The target was a serine hydrolase family protein from Staphylococcus.

Target sequence: MTKIILIHGQGANAHSNWYEWLEQSLNLEGYDMDICDIEHSTPVNIDEWLEQLNEQIQIEKHDTYFVTHGFGTLAGLKYLDIHTENRIEGFFSIAGFGPDAKDIDKDLQVDNVTLDYESLRERIDYFYGLCSTDDPYVPYKDTEALIDKLGGKSRVIKNGGHFTTDDGYDTFLALKNNMMKKMSK

Starting minibinder sequence: SEAEFERLFQQLKKEAVHRVEVILEDGDPDGEEILKRFIEEARQIALEKFGPEGAEEIKRRLEKTVEEHRQ

Folding the sequences together gives this model.
């Protein structure tokens, strides 16, 4: 059975935004989705995230997908960067950014974090990004730049904000449709 | 409430416009089926929250949005 692992963004938890709606909706379609629940400080501390991801993530099958939001994208990529034994089918990034992004919200910036993009491209078969024209934390060009380095495709949604409940996202049909189009093949 | 209904519609409208634009840009041969599925799933969300009349109104508005944006 296809496995889906969601890593939420900074300031969120497993019950935030559209995460539980997506889990319930995909479970009805026969997928198995887990939502990570990361206790974290502000500004971001990537070691806090990685310690908890090590406890919460178990990848047993190549038929695994990551769906990640905001800083959860960088945390998920770094997790895979460190765990070189893991290979996954696909990685969906929502308003994600790379470790070198400096025009993002200061509380999301990291220092001394690197990614081996060649290794990640070899171990992740599909990258897809969604980003928003008016994201107040992550300019959409930062998401596009990250996904380009990973050899993936990104799409820009007009006026999506940061895809939170406050931005109207209690559901996220466009994301579900994109995921199912890939996963059903 | 009407405010909640309108908020749901506006969010779904943004996503519908996005779906149309991606389909046209990519030349996706499954585009009509993708849009049909999107609208049906949107109708189901509205059915759960607002009942049968709300569901049909969401469907009607989204179908109109898709038609207008394709032009």
């Amino acid at each position: 059975m296809t496995k889906i692992i969601l890593i939420h963004g900074q300031g969120a938890n497993a019950h935030s935004n559209w995460y539980e709606w997506l889990e319930q909706s995909l479970n009805l379609e026969g997928y198995d989705m887990d939502i990570c629940d990361i206790e974290h400080s502000t500004p971001v501390n990537i070691d806090e995230w990685l310690e908890q991801l090590n406890e919460q993530i178990q990848i047993e099958k190549h038929d695994t997908y990551f769906v990640t939001h905001g800083f959860g994208t960088l945390a998920g990529l770094k997790y895979l960067d460190i765990h070189t034994e893991n290979r996954i089918e696909g990685f969906f990034s929502i308003a994600g950014f790379g470790p070198d992004a400096k025009d993002i919200d200061k509380d999301l910036q990291v220092d001394n974090v690197t990614l081996d993009y060649e290794s990640l491209r070899e171990r992740i078969d599909y990258f897809y990004g969604l980003c928003s024209t008016d994201d107040p934390y992550v300019p959409y060009k930062d998401t596009e730049a990250l996904i380009d380095k990973l050899g993936g495709k990104s799409r820009v949604i007009k006026n999506g904000g940061h895809f939170t409940t406050d931005d109207g996202y209690d559901t996220f049909l466009a994301l579900k449709n994109n995921m199912m189009k890939k996963m059903s093949k | 409430s009407e405010a909640e209904f309108e908020r749901l519609f506006q969010q779904l409208k943004k996503e519908a416009v996005h779906r149309v634009e991606v389909i046209l840009e990519d030349g996706d041969p499954d585009g009509e089926e993708i849009l049909k599925r999107f609208i049906e799933e949107a109708r189901q969300i509205a059915l759960e929250k607002f009942g049968p009349e709300g569901a049909e109104e969401i469907k009607r508005r989204l179908e109109k949005t898709v038609e207008e944006h394709r032009q």

Every structure and binding outcome here is a prediction drawn from a modelled interface, and none was measured.

The first variant, A42->L in the binder's second helix, was a far poorer predicted binder than the starting design. A42 had only grazed target L173, and with leucine there the binder could not be placed reliably. The site may have lacked room for a larger side chain. The starting design remained the current lead.

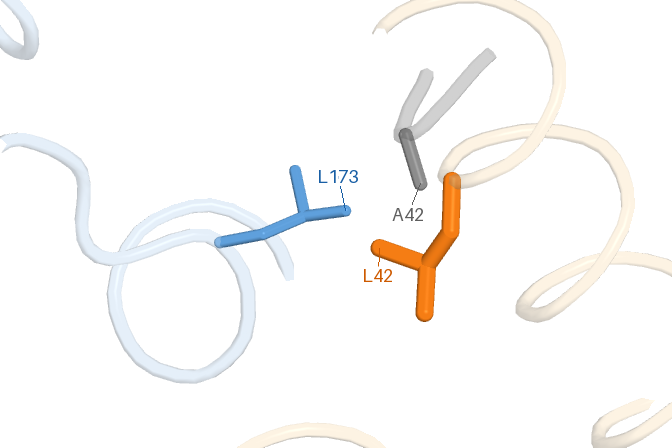
A42->L beside target L173, with the old side chain in gray, the new one in orange and the target in blue. Only one of the repeated predictions is pictured each time, with dashes for its possible hydrogen bonds; the discussion ignores those that don't recur across predictions.

With I34->V, also in helix 2, the modelled interaction got weaker. Isoleucine had rested against target K181, whereas valine, one carbon smaller, only brushed target N177. The extra carbon probably helped reach the nonpolar stem of the lysine.

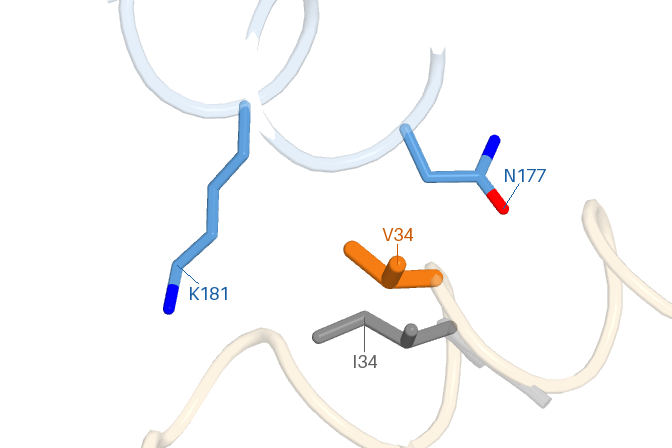
I34->V with target N177 and K181.

E15->N, in helix 1, was predicted to destabilize the complex severely. E15 had lain against target Y169 and A174 and hydrogen-bonded to the backbone of L173 and A174. The variant had no dependable binding position, suggesting that a shorter, neutral amide could not replace the carboxylate as a partner for those backbone groups.

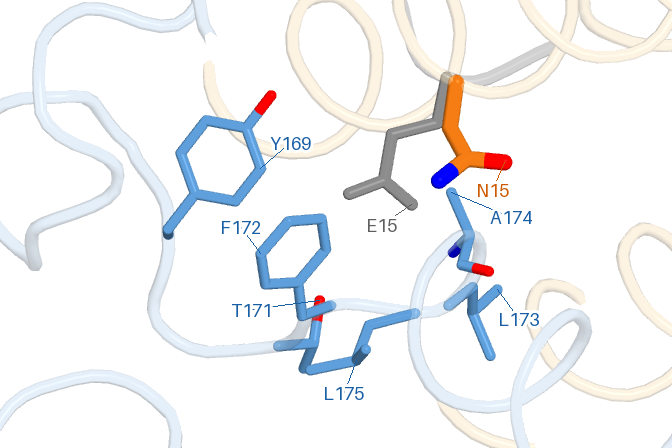
E15->N laid onto the earlier design's pose, with target Y169, T171, F172, L173, A174 and L175.

I45->S in helix 2 brought a large predicted loss. I45 had packed against target W21 and T171, and with serine the binder's placement became uncertain. A small polar residue presumably left the tryptophan's nonpolar surface uncovered.

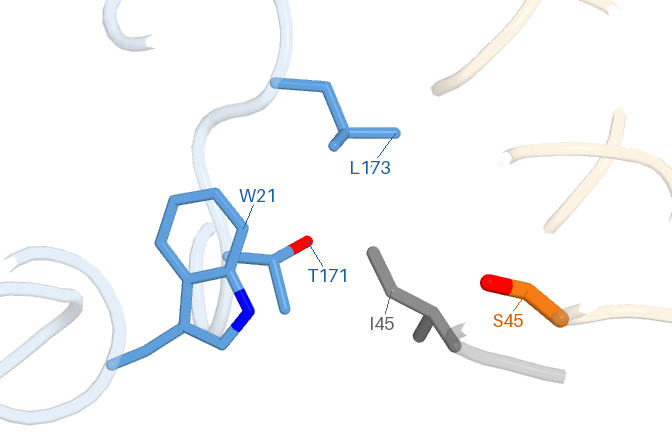
I45->S with target W21, T171 and L173.

Predicted affinity was much lower for Q11->S in helix 1. Glutamine had lain along G168 and Y169 in a target loop and hydrogen-bonded to the backbone of T171. No reliable complex emerged with serine, which was likely too short to reach the loop.

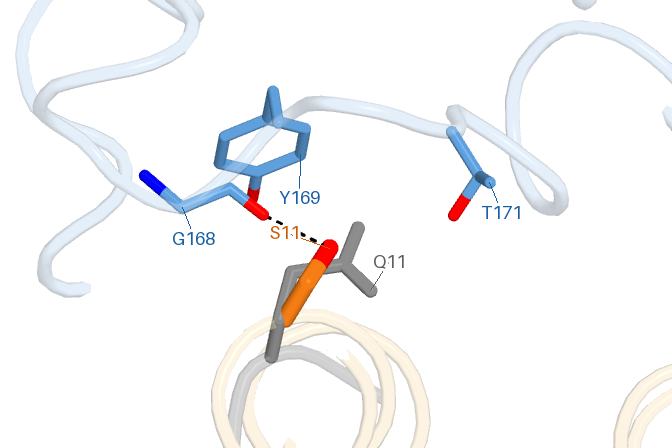
Q11->S with target G168, Y169 and T171.

I45->V made a poorer predicted binder. Valine kept the branched, nonpolar character of isoleucine but only skimmed target W21 and T171. The loss was smaller than with serine, which suggested that both hydrophobicity and reach counted here.

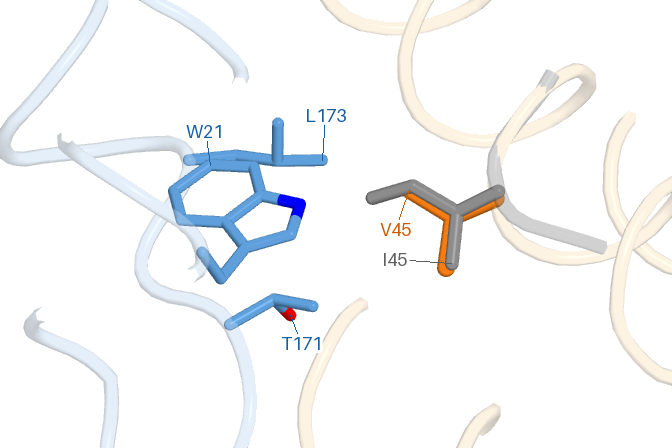
I45->V with target W21, T171 and L173.

R19->Q in helix 1 was predicted to stabilize the complex. Arginine had contacted target A174 and hydrogen-bonded to N178, while glutamine made only glancing contact with target N177. Elsewhere, binder E25 gained a salt bridge to target R155, and binder E41 lost its hydrogen bond to N177. The new salt bridge may have helped, but the contacts at position 19 did not explain the gain. This variant became the current lead.

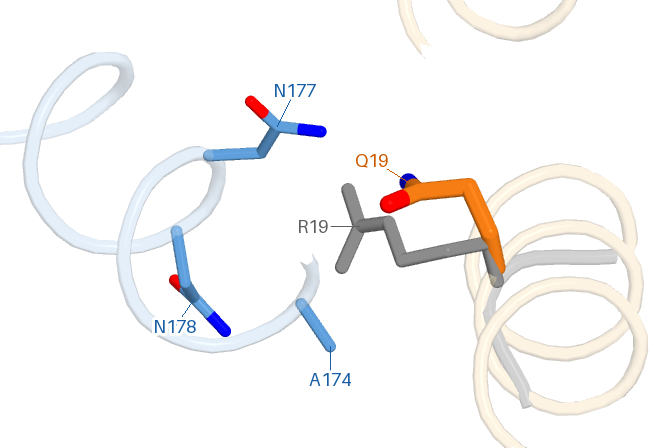
R19->Q with target A174, N177 and N178.

F5->R, early in helix 1, left predicted affinity essentially unchanged. Neither side chain made lasting contact with the target. Binder D26 picked up a salt bridge to target K153 and binder E15 came away from target Y169, with no evident net effect. The mutation was not kept.

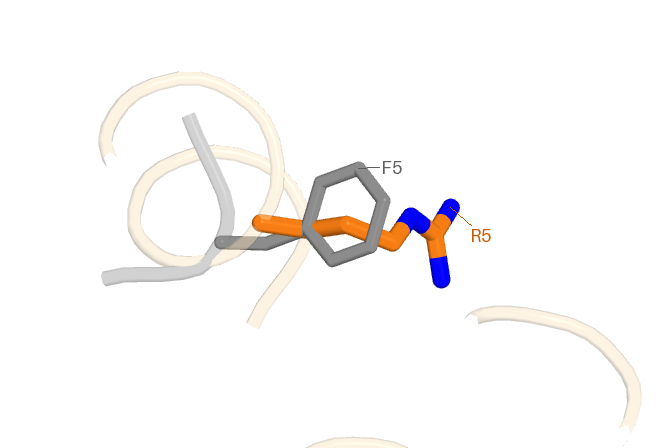
F5->R, with no target residue close enough to draw.

The modelled interaction got stronger with E41->F in helix 2. Glutamate had touched target L173 and formed a salt bridge with K176, but it also sat near the negative charge of target E29. Phenylalanine packed against target E29, L173, K176 and M180. Relief of the repulsion and broader nonpolar contact probably outweighed the lost salt bridge.

In helix 1, binder L12 now met target L173, K14 met target I157, and Q19 hydrogen-bonded to target N177, although E15 lost contact with target Y169. The current lead now carried both R19->Q and E41->F.

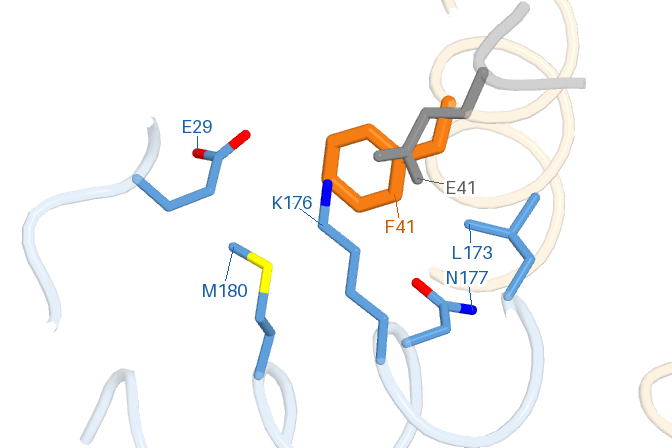
E41->F with target E29, L173, K176, N177 and M180.

K14->R in helix 1 gave a large predicted loss against the current lead. Lysine had leaned on target I157 and hydrogen-bonded to the backbone of N159. Arginine touched both residues but bonded to target Y169 instead. Binder Q11 also changed, gaining a bond to the backbone of target T171 while losing its packing against G168 and Y169. The charge was preserved, so the bulkier guanidinium group seemed to have disturbed the fit along the target's loops.

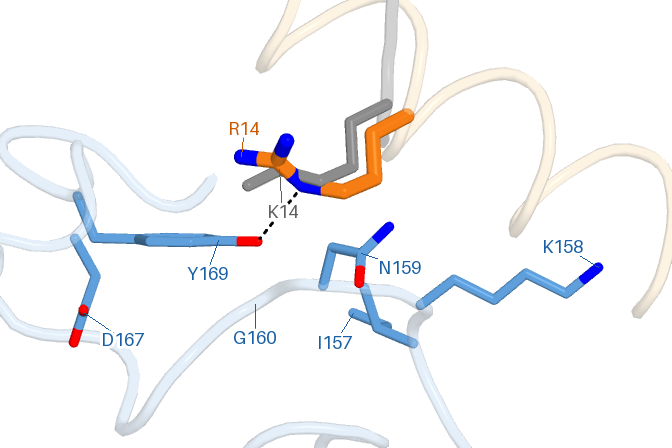
K14->R with target I157, K158, N159, G160, D167 and Y169.

E15->D was a much poorer predicted binder. Aspartate retained the hydrogen bonds to the backbone of target L173 and A174 and still touched A174, but no longer packed against target F172. Binder K14 lost target I157, and binder I34 and R37 each lost a hydrogen bond to target N177. Holding the same backbone groups with a shorter side chain may have pulled both helices out of position.

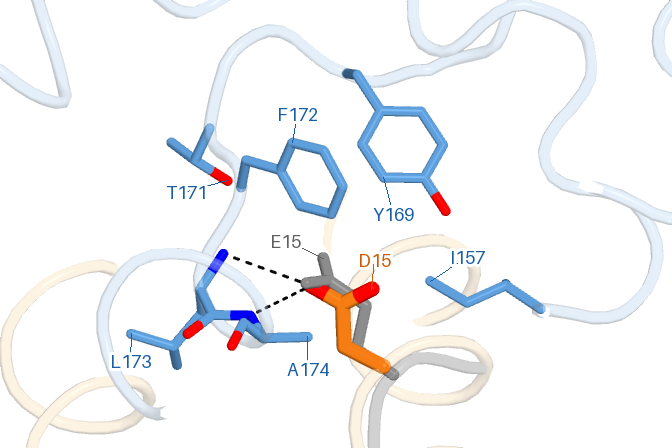
E15->D with target I157, Y169, T171, F172, L173 and A174.

T65->V in helix 3 made no appreciable difference to the modelled interaction. Neither threonine nor valine engaged the target consistently, so exchanging a hydroxyl for a methyl had little apparent bearing on the interface. The current lead kept T65.

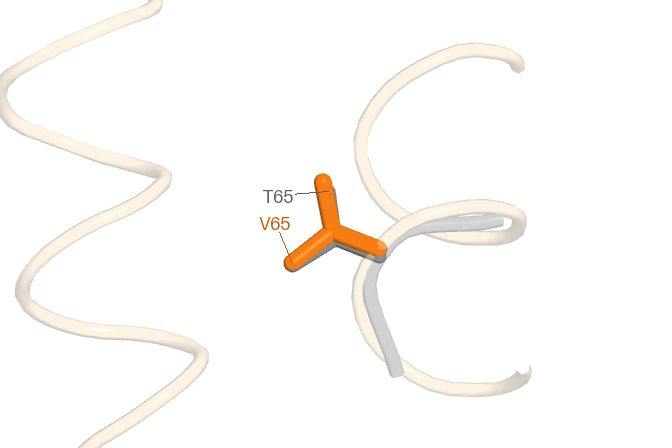
T65->V, with no target residue near enough to show.

Q11->N lowered predicted affinity. Asparagine hydrogen-bonded to the backbone of target G168 but gave up glutamine's packing against G168 and Y169. Binder E15 gained contact with target L173, while binder D26 lost its salt bridge to target K153. Together with the serine variant, this suggested that position 11 needed glutamine's length, and that an amide alone was not enough.

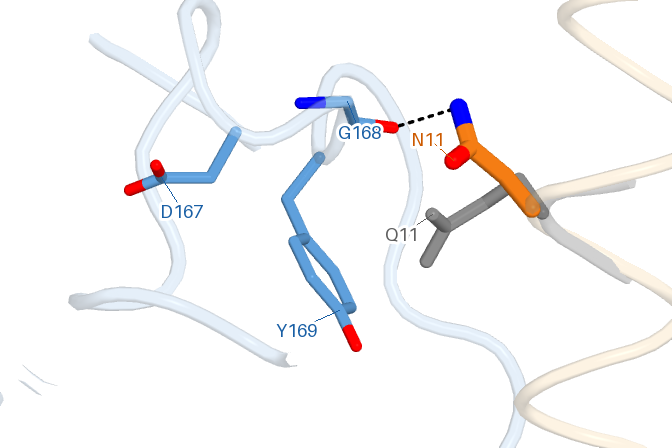
Q11->N with target D167, G168 and Y169.

I45->R was predicted to destabilize the complex greatly. In the current lead, I45 nestled among target W21, T171 and L173, and with arginine no trustworthy arrangement of the two proteins emerged. A long, charged side chain was probably a poor match for this largely nonpolar patch, where both smaller residues had also fallen short.

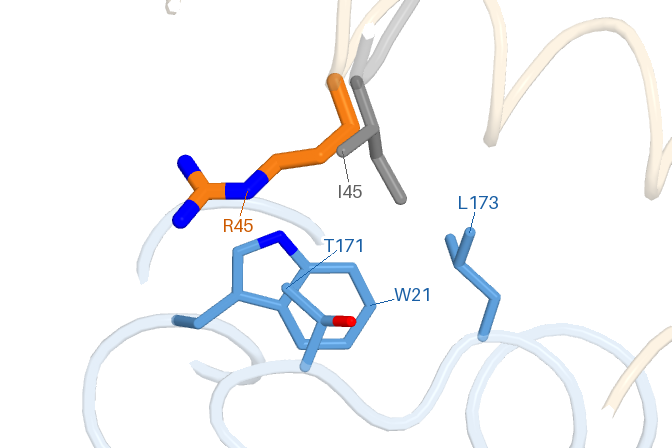
I45->R with target W21, T171 and L173.

With F41->Y, the modelled interaction weakened. Tyrosine still lay against target L173, K176 and M180 but lost E29. Binder K14 also came off target I157, and binder R37 lost its hydrogen bond to the backbone of target N177. The added hydroxyl found no hydrogen-bond partner on the target and may have nudged the ring out of place.

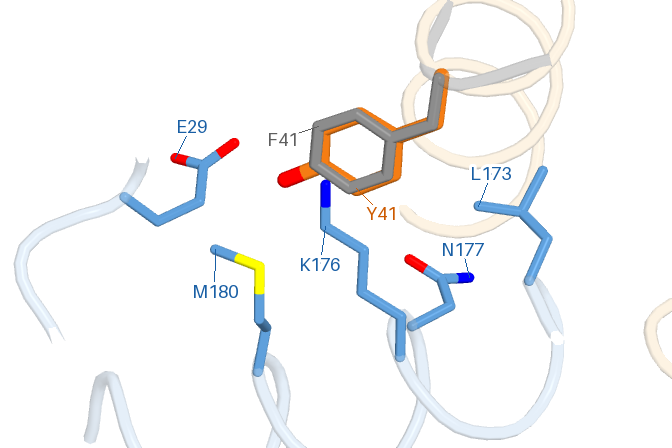
F41->Y with target E29, L173, K176, N177 and M180.

Predicted affinity fell sharply with Q19->G. Glycine lost glutamine's hydrogen bond to target N177, and binder R37 lost its bonds to both the side chain and the backbone of that residue. A new contact between binder E15 and target L173 did not compensate. Q19 may have supported the network around N177, and glycine's flexibility may also have loosened helix 1.

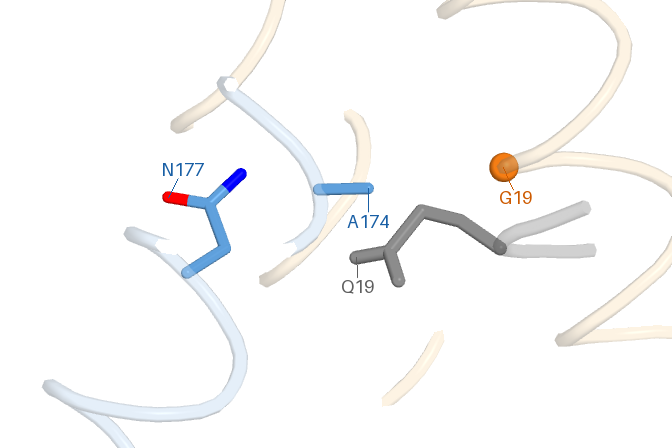
Q19->G with target A174 and N177.

The best design overall carried R19->Q and E41->F. It was a far better predicted binder than the starting design, and its interface was modelled with confidence.

Final sequence: SEAEFERLFQQLKKEAVHQVEVILEDGDPDGEEILKRFIEFARQIALEKFGPEGAEEIKRRLEKTVEEHRQ

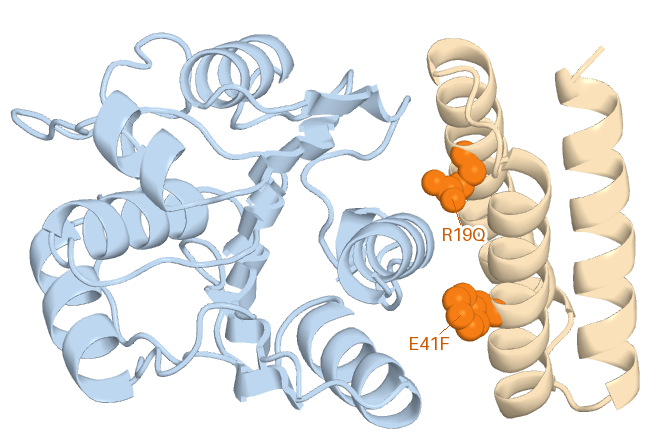
The final complex, with the target in pale blue, the binder in pale orange and the side chains from R19->Q and E41->F as orange spheres.

The predictions favored a binder that used helices 1 and 2 to surround target L173 with nonpolar side chains, here L12, F38, F41 and I45. Position 41 did best with phenylalanine, ahead of tyrosine or an acid close to target E29. Isoleucine was preferred to valine at 34 and 45, and alanine to leucine at 42.

Around this core, the predictions favored polar side chains of particular lengths: glutamate at 15 to bond to the backbone of target L173 and A174, glutamine at 11 to lie along target G168 and Y169, and lysine at 14 to reach the backbone of target N159. Glutamine at 19 joined binder R37 in bonding to target N177. Binder H18 and V22 rested on target R155, D26 paired with target K153 and R155, and D28 paired with target K181, though none of these binder positions was varied.

The changes to avoid, by these predictions, were shorter side chains at 11, 15, 34 or 45, polarity or charge at 45, added bulk at 42, arginine at 14 and glycine at 19. Even conservative swaps were costly in the modelled interface, whereas the mutations at 5 and 65, outside it, made little difference.